The target was UPF0225 protein Rmet_0111 from Cupriavidus metallidurans.

Target sequence: MTNKGRAGTGPAPCPCGNGAYDTCCGRFHRGEASPPTAEALMRSRYSAYVLGDVSWLRQTWHASTCPPDLSADPGTNWLGLTVKSHAQQDATHATVEFVARYKVGGRAHRLHELSRFVFESREPGEASRWLYVDGDLREPA

Starting antibody Fv, with heavy (HC) and light (LC) chains each numbered sequentially: VH: QVQLVQSGAEVKKPGASVKVSCKASGYFLLPQADHWVRQAPGQGLEWMGYIQFGRSKSKYNEKFRGKATMTSDTSASTAYMELSSLRSDDTAVYYCARSFYHPPSRIYWGQGTTVTVSS VL: DIVMTQSPSTLSASVGDRVTITCKASQDIDDDLAWYQQKPGKAPKLLISDATNLESGVPSRFSGSGSGTEFTLTISSLQPDDFATYFCQQGKTIRLTFGQGTKLEIK

A model of the two together, with the target as the first chain:
């Protein structure tokens, strides 16, 4: 009885490509769990780009690098994500290399980035979490 | 909408330095570059380089390596460009501009900052 | 670098004339070309994006054409407000390059 609405909709695929949204990135977006790795965080941020969830992007962005006045790009049609590599350098530092594909104005584009992540408290007294810091944009191939 | 507001005009003597600021409001989720562009009096537009706002990478036009230094202050949403060892031929309007990386064909321009170097 | 060669450097014309400005790229840039109008003391104003797309609020007498390496900006019936300098800019690479500009003088 309590699950009728969920059963009626079927599992939507996660934008990140890793199974159903509700059991993948959706858990993180709903606050039911924290991403356990930098790759999980990166995938959840890609899904937030697809869904226009600016709040998730801001809260998972390291304060030192988070742009003020974030706004969605509603003219962007996301086509998919490929994770190239994930390396954890130590308990609190990791990198993820990915390619995200998208269309604007009917033309396809690539976002290729080696992203840096840290595991730390966003505010004093808060639990540590993976946060996006910045990254190196790679030239198109 | 992205709006870029630059610091005011500067008059400098040869050998001095100048630092131009560019404060941005608005930020799209797709990666953006903050460019600096020079326009000498009566001349065309000349790309000086870019800095990734909110990211750690910059690139310079080789002509301006050692002459220009681009930096940013993310907490103030401000990009900076400093010119060193000014000469009279550094007299120009200096623009900051913001584009997407792919494609960088659409640009939001600052109003320009006139730098005058008089001997 | 992708070199943008713009012609002519100076153009004199009368109100009502049809004028054409040409921009040539040193390599194929698809349709990643923008045209700008710049009036004295002002920042460049975008007229045309992606070679042919007229920007909102730009008069319909302005049009762009071309692809690949050769592009044209056309003003079909010149008005007094069109006195300005015009630039092309390639947007295929993040290392931006501009045409040298065309100064349009109205007789």
């Amino acid at each position: 009885m309590t699950n009728k609405g969920r059963a009626g909709t079927g599992p939507a695929p996660c934008p990140c490509g890793n199974g159903a949204y509700d059991t993948c990135c959706g858990r993180f977006h709903r606050g039911e769990a924290s991403p356990p790795t930098a790759e999980a965080l990166m995938r959840s941020r890609y899904s937030a780009y697809v869904l226009g969830d600016v709040s998730w992007l801001r809260q998972t962005w390291h304060a030192s690098t988070c742009p003020p006045d974030l706004s969605a790009d509603p003219g962007t049609n996301w086509l998919g994500l490929t994770v190239k590599s994930h390396a954890q350098q130590d308990a609190t530092h990791a990198t993820v290399e990915f390619v995200a594909r998208y269309k604007v104005g009917g033309r396809a584009h690539r976002l290729h980035e080696l992203s840096r992540f840290v595991f730390e408290s966003r505010e004093p007294g808060e639990a540590s979490r993976w946060l996006y810091v910045d990254g190196d944009l790679r030239e198109p191939a | 909408q992205v709006q870029l507001v630059q610091s005011g005009a500067e008059v400098k003597k040869p050998g001095a330095s100048v630092k131009v600021s560019c404060k941005a409001s608005g930020y799209f989720l797709l990666p953006q570059a903050d460019h600096w562009v020079r326009q000498a009096p009566g001349q065309g537009l000349e790309w000086m380089g870019y800095i990734q706002f909110g990211r750690s990478k910059s690139k310079y036009n080789e002509k301006f390596r050692g002459k220009a230094t681009m930096t940013s202050d993310t907490s103030a949403s401000t990009a900076y460009m400093e010119l060193s060892s000014l000469r009279s031929d550094d007299t120009a309007v200096y623009y900051c501009a913001r584009s997407f990386y792919h494609p960088p064909s659409r640009i939001y321009w600052g109003q320009g900052t006139t730098v005058t170097v008089s001997s | 670098d992708i070199v943008m060669t713009q012609s002519p450097s100076t153009l004199s014309a009368s109100v009502g004339d049809r004028v054409t400005i040409t921009c040539k790229a040193s390599q194929d840039i698809d349709d990643d070309l923008a045209w700008y109008q710049q009036k004295p003391g002002k920042a460049p104003k975008l007229l045309i994006s992606d070679a042919t797309n007229l920007e909102s609020g730009v008069p319909s007498r302005f049009s762009g054409s071309g692809s690949g390496t050769e592009f044209t900006l056309t003003i079909s019936s010149l008005q007094p407000d069109d006195f300005a300098t015009y630039f092309c800019q390639q947007g295929k690479t993040i290392r931006l390059t501009f045409g040298q500009g065309t100064k349009l003088e109205i007789k």

Every structure and outcome described here was predicted by computation, and none was measured in an experiment.

Round 1 was HC R55→H: probably a worse binder, by prediction. In CDR-H2, the arginine had formed a salt bridge with target E113 and a hydrogen bond to target Y132. Histidine stayed against target D134 and found the backbone of G135, but gave up both of those links. It was presumably too short, and too seldom charged, to stand in for arginine. The starting design remained the current lead.

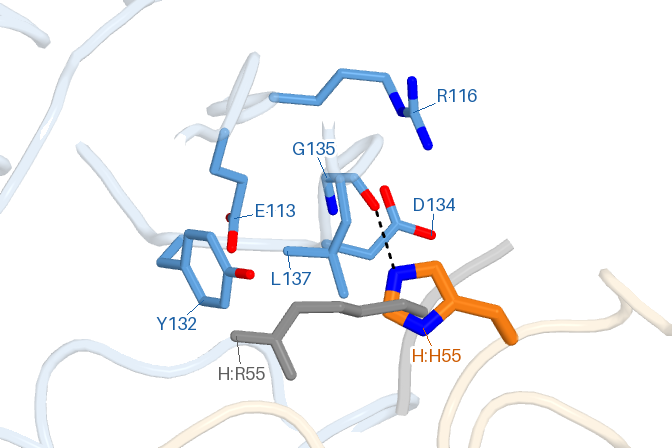
HC R55→H, with the old side chain in gray, the new one in orange and target residues, including E113, Y132, D134 and G135, in blue. Only one of the repeated predictions is pictured each time, with dashes for its possible hydrogen bonds; the text goes by what most predictions agree on, which may be fewer bonds.

Following HC H102→N in round 2, the target was predicted to be bound better than by the current lead. The CDR-H3 histidine had touched target P140 and hydrogen-bonded through its backbone to target Y102. Asparagine instead lay against target R110 and paired with it backbone to backbone, while HC F100 settled onto target Y102, V104 and H109. The smaller residue may have let the loop fit this strand more closely, although HC Y27 lost its backbone pairing elsewhere. The edit was carried forward.

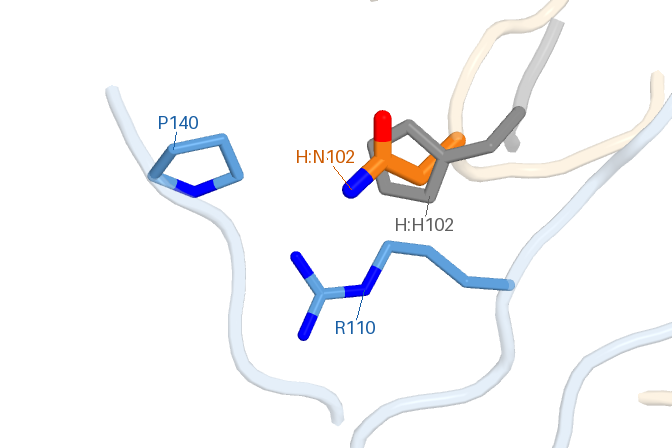
HC H102→N beside target R110 and P140, with the old binder laid onto the new pose.

For HC R55→Y, in round 3, the computed binding outlook was negative. Tyrosine hydrogen-bonded to target E113 and Y132 and lay along D134 and G135, so it reached the arginine's partners, but it could not form the salt bridge. Taken with the histidine result, this suggested that the positive charge opposite target E113 mattered more than simply filling the space. The arginine stayed.

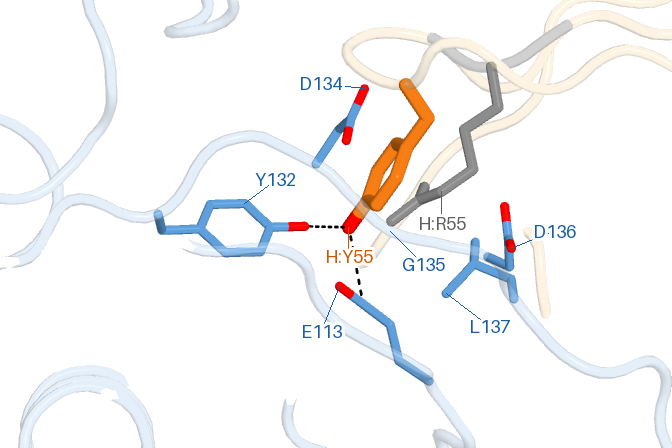
HC R55→Y with target E113, Y132, D134 and G135.

Round 4 produced a binder carrying HC Y101→F, which matched the current lead in predicted binding. Tyrosine had rested on target L137 and E139, and phenylalanine covered the same residues along with R138 and P140. The ring appeared to do the useful work, with the hydroxyl dispensable. The edit was not kept.

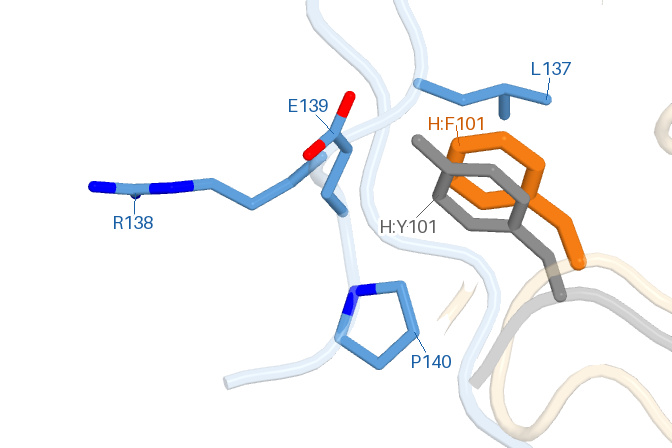
HC Y101→F with target L137, R138, E139 and P140.

In round 5, HC P103→D was modelled as a probable wash. Aspartate leaned on target H109 as proline had, though without the backbone hydrogen bond to it. HC F100 slipped off target Y102 and V104 while CDR-H1 gained hydrogen bonds to target D69, and these shifts may have offset one another. The current lead was unchanged.

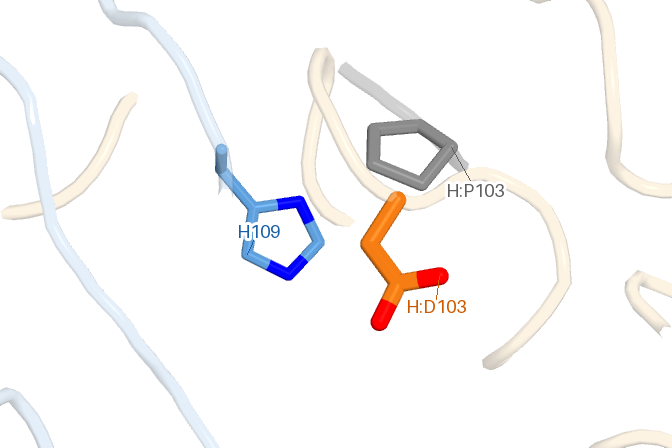
HC P103→D beside target H109, with the old binder superposed on the new pose.

Round 6 was HC P104→L: a worse binder in the prediction. Neither residue made a lasting contact with the target, yet the pose moved, and HC Q52 came away from target L137 and HC F100 from target Y102. Proline restricts the backbone, so a plausible reading was that it shaped CDR-H3 for its neighbours. The proline was retained.

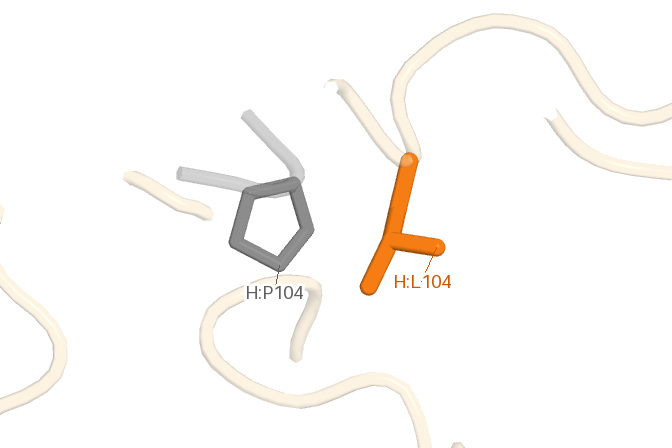
HC P104→L, with no target residue near enough to be drawn.

After HC F100→T in round 7, the target was expected to be bound about as well as by the current lead. Phenylalanine had spread across target Y102, V104 and H109. Threonine reached only H109 but hydrogen-bonded to it, and HC Y27 recovered its backbone pairing with target D69 and S71. A large aromatic group therefore seemed optional here. The edit was not adopted.

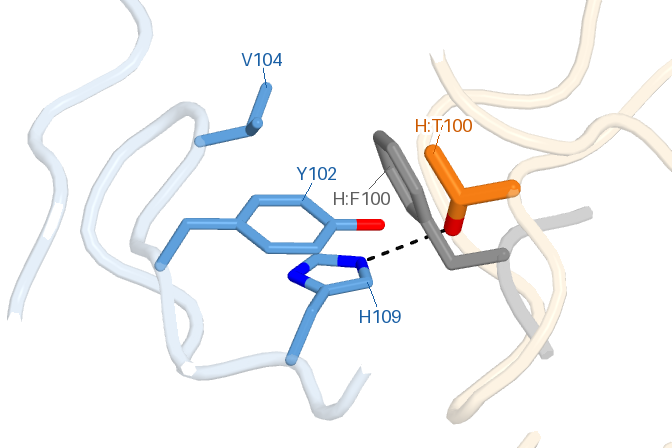
HC F100→T with target Y102, V104 and H109.

The predicted binding outlook for HC Y27→Q, in round 8, was negative. In the current lead this CDR-H1 tyrosine lay against target S71. Glutamine replaced that packing with hydrogen bonds to the backbone of target P68 and, through its own backbone, to S71. Farther away, LC D31 lost its salt bridge with target R107. A flexible polar side chain may have been a poor exchange for a ring beside this proline-rich loop, and tyrosine stayed.

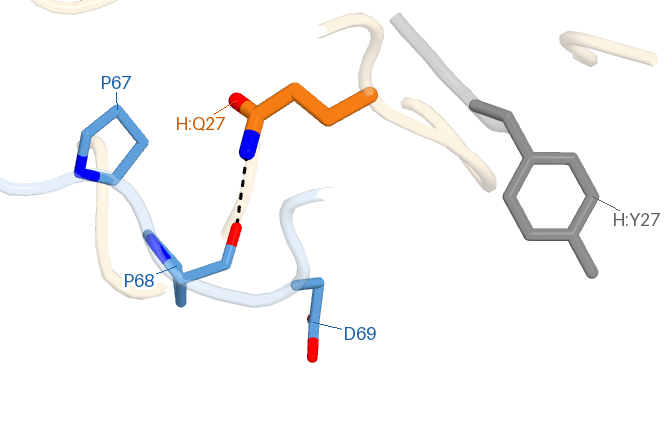
HC Y27→Q near target P67, P68 and D69, with the old binder laid onto the new pose.

Round 9 gave a binder carrying LC D32→W, which was predicted to underperform the current lead. The CDR-L1 aspartate had formed a salt bridge with target R107. With tryptophan the complex could not be placed reliably, so there were no new contacts to interpret. Lost charge and added bulk were both possible causes. The edit was dropped.

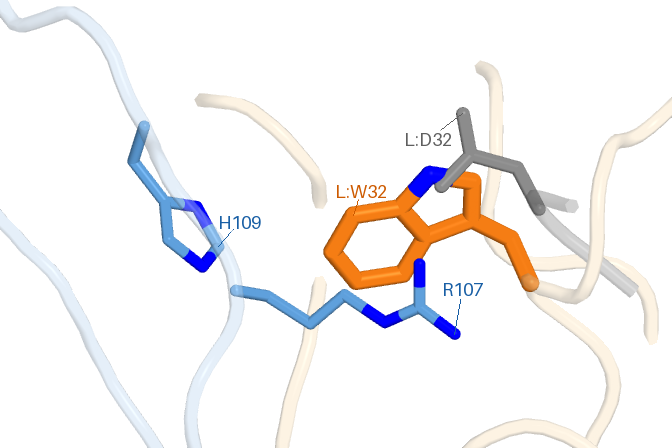
LC D32→W with target R107 and H109.

In round 10, HC Q52→I was computed to be an improvement. Both side chains sat against target L137, but isoleucine offered the leucine a wholly nonpolar surface, which probably suited it better than an amide. HC Y27 also regained its backbone pairing with target D69 and S71, while HC F100 left target Y102 and V104. The edit joined HC H102→N in the current lead.

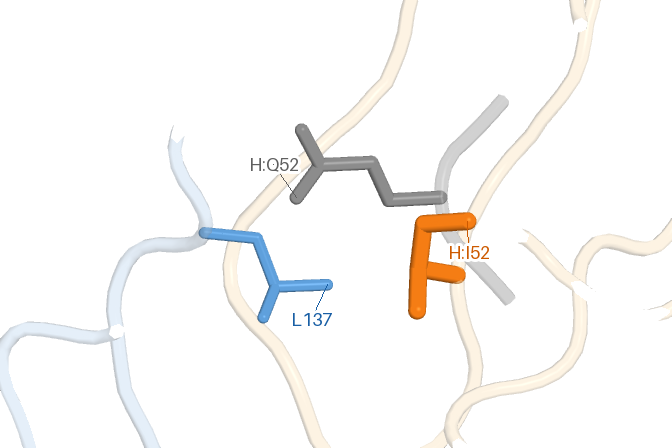
HC Q52→I beside target L137.

Round 11 was HC L29→F: a better binder, as modelled. The CDR-H1 leucine had already occupied a hydrophobic patch formed by target Y49, L57, L70 and A72. Phenylalanine kept those partners and extended to target G52 and V54, with its backbone hydrogen bond now going to D73 instead of S71. The larger ring seemed to fill the space between helix and loop more completely. This edit was carried forward too.

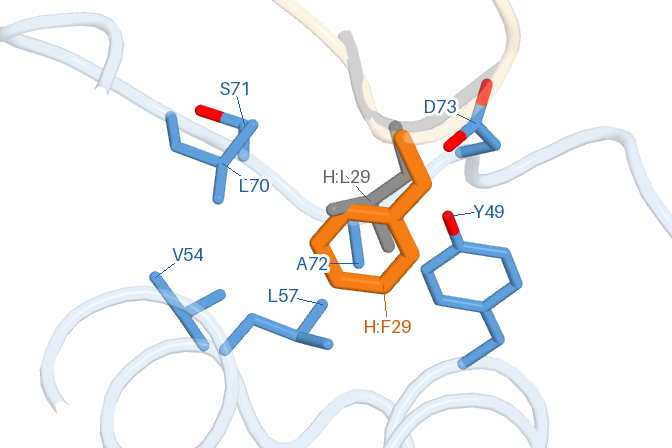
HC L29→F among target Y49, V54, L57 and L70 through D73.

Following HC Y101→F in round 12, now on the updated lead, the target was predicted to be bound about as well as before. Here the tyrosine had hydrogen-bonded to target E139. Phenylalanine lost that bond but remained in contact with both E139 and L137, again suggesting that the hydroxyl added little. The current lead kept its tyrosine.

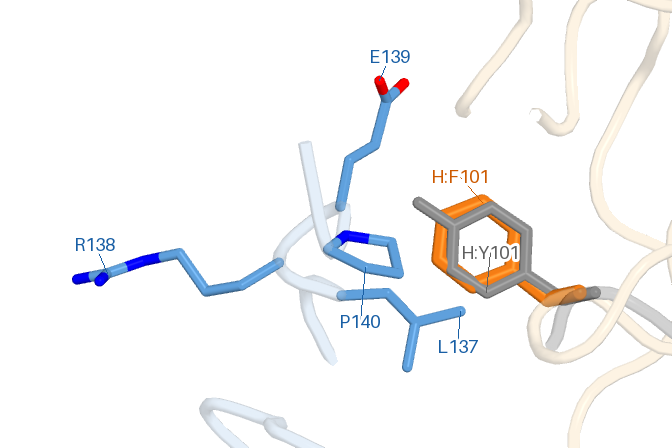
HC Y101→F alongside target L137 through P140.

For HC L30→N, in round 13, the computed binding outlook was neutral. Leucine had nestled against target D73, W78 and Y102. Asparagine held on to the aromatic residues and added a hydrogen bond to target T76, while neighbouring HC F29 drew back from target G52 and V54. The polar gain may have balanced the lost packing. The edit was not taken up.

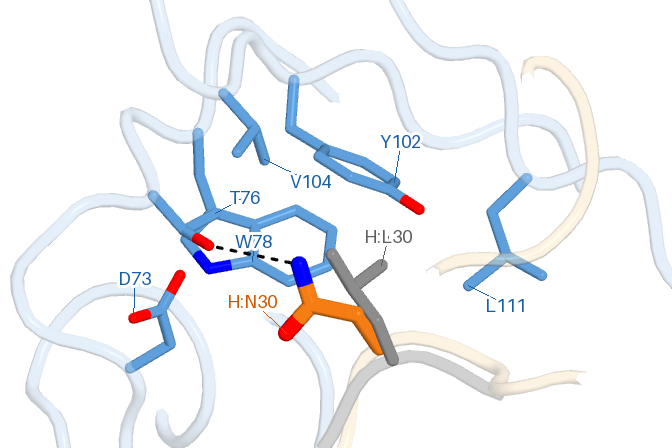
HC L30→N with target D73, T76, W78 and Y102.

Round 14 produced a binder carrying HC Y101→N, which fell far below the current lead in predicted binding. Asparagine abandoned target L137 and E139 and hydrogen-bonded to target Y102 instead. The disturbance reached CDR-H1, where HC F29 lost target G52, V54 and L57. Since phenylalanine had been tolerated, the likely explanation was that a ring on target L137 helped seat the wider interface. The edit was discarded.

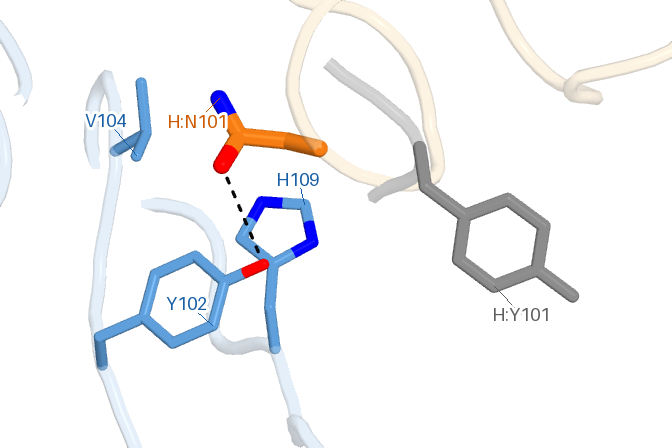
HC Y101→N near target Y102, V104 and H109, with the old binder superposed on the new pose.

In round 15, the reversion HC N102→H was predicted to impair binding. Both residues made a backbone hydrogen bond to target Y102, but histidine exchanged the bond to the backbone of target R110 for packing and a hydrogen bond with H109. LC D30 also lost its salt bridge with target R107. As in round 2, the preferred residue was the one that engaged the target R110 backbone, so that link probably mattered. Asparagine stayed.

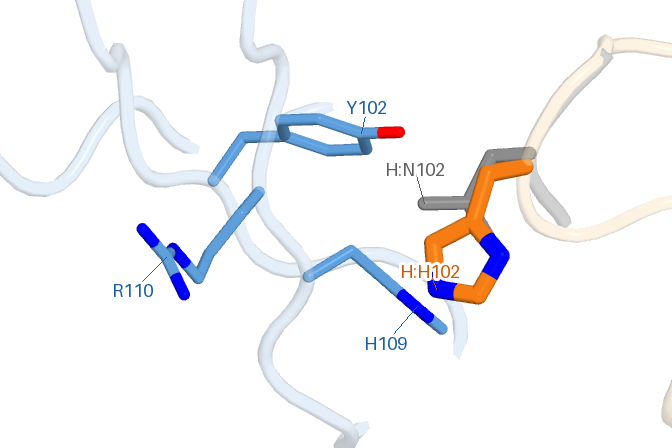
HC N102→H with target Y102, H109 and R110.

Round 16 was HC Y27→L: essentially no change in predicted binding. Leucine preserved the contact with target P67 and the backbone pairing with S71, while letting go of D69. Set beside the glutamine result, this suggested that the position needed some hydrophobic bulk but not necessarily a ring. The current lead stood.

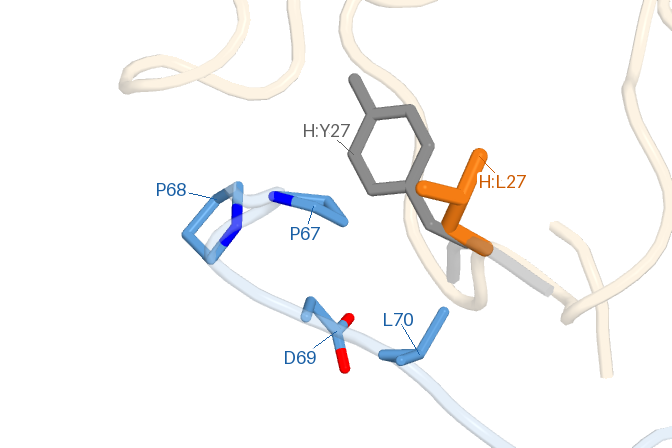
HC Y27→L with target P67, P68, D69 and L70.

After HC P103→Q in round 17, the target was expected to be bound worse than by the current lead. Glutamine still touched target H109, but HC N102 lost its backbone hydrogen bond to target Y102, and target R107 traded its salt bridge with LC D30 for one with LC D50. Aspartate had been tolerated here on an earlier lead, so losing proline was not a sufficient explanation, and the contacts did not clearly account for the difference. The edit was not kept.

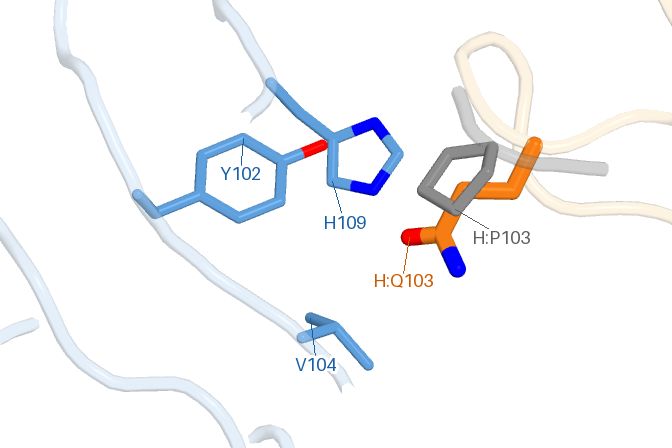
HC P103→Q with target Y102, V104 and H109.

The best design overall was the lead from round 11, carrying HC L29→F/Q52→I/H102→N. It was predicted to bind far better than the starting design, with moderate confidence in the modelled interface.

Final sequence: VH: QVQLVQSGAEVKKPGASVKVSCKASGYFFLPQADHWVRQAPGQGLEWMGYIIFGRSKSKYNEKFRGKATMTSDTSASTAYMELSSLRSDDTAVYYCARSFYNPPSRIYWGQGTTVTVSS VL: DIVMTQSPSTLSASVGDRVTITCKASQDIDDDLAWYQQKPGKAPKLLISDATNLESGVPSRFSGSGSGTEFTLTISSLQPDDFATYFCQQGKTIRLTFGQGTKLEIK

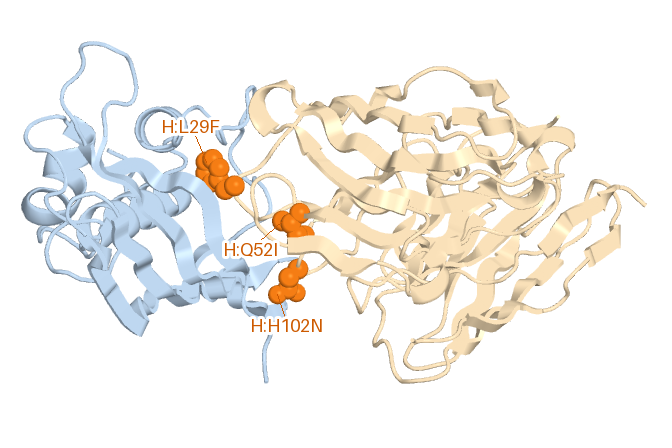
The whole final complex, with the target in pale blue, the binder in pale orange and the side chains that differ from the start as orange spheres.

The predictions favored a binder that covered the target's hydrophobic patches with well-fitted nonpolar side chains. The patch around target Y49, V54, L57 and L70 preferred phenylalanine to leucine at HC 29. Target L137 was best served by isoleucine at HC 52 and an aromatic ring, tyrosine or phenylalanine, at HC 101. Around these, the favored polar partners were asparagine at HC 102 for the backbone of target R110, arginine at HC 55 for target E113, and the CDR-L1 aspartates for target R107, with LC D30 and LC D31 making those salt bridges in the final model. HC 27 suited tyrosine or leucine, with its backbone paired to the target loop at S71.

There was room for asparagine at HC 30, threonine at HC 100 and aspartate at HC 103, though none brought a predicted gain. The edit most strongly disfavored was replacing the ring at HC 101 with a small polar amide. The predictions also argued against removing the charge at HC 55, returning to histidine at HC 102, placing glutamine at HC 27 or HC 103, putting tryptophan at LC 32, and exchanging HC P104 for leucine, even though that proline made no steady contact with the target.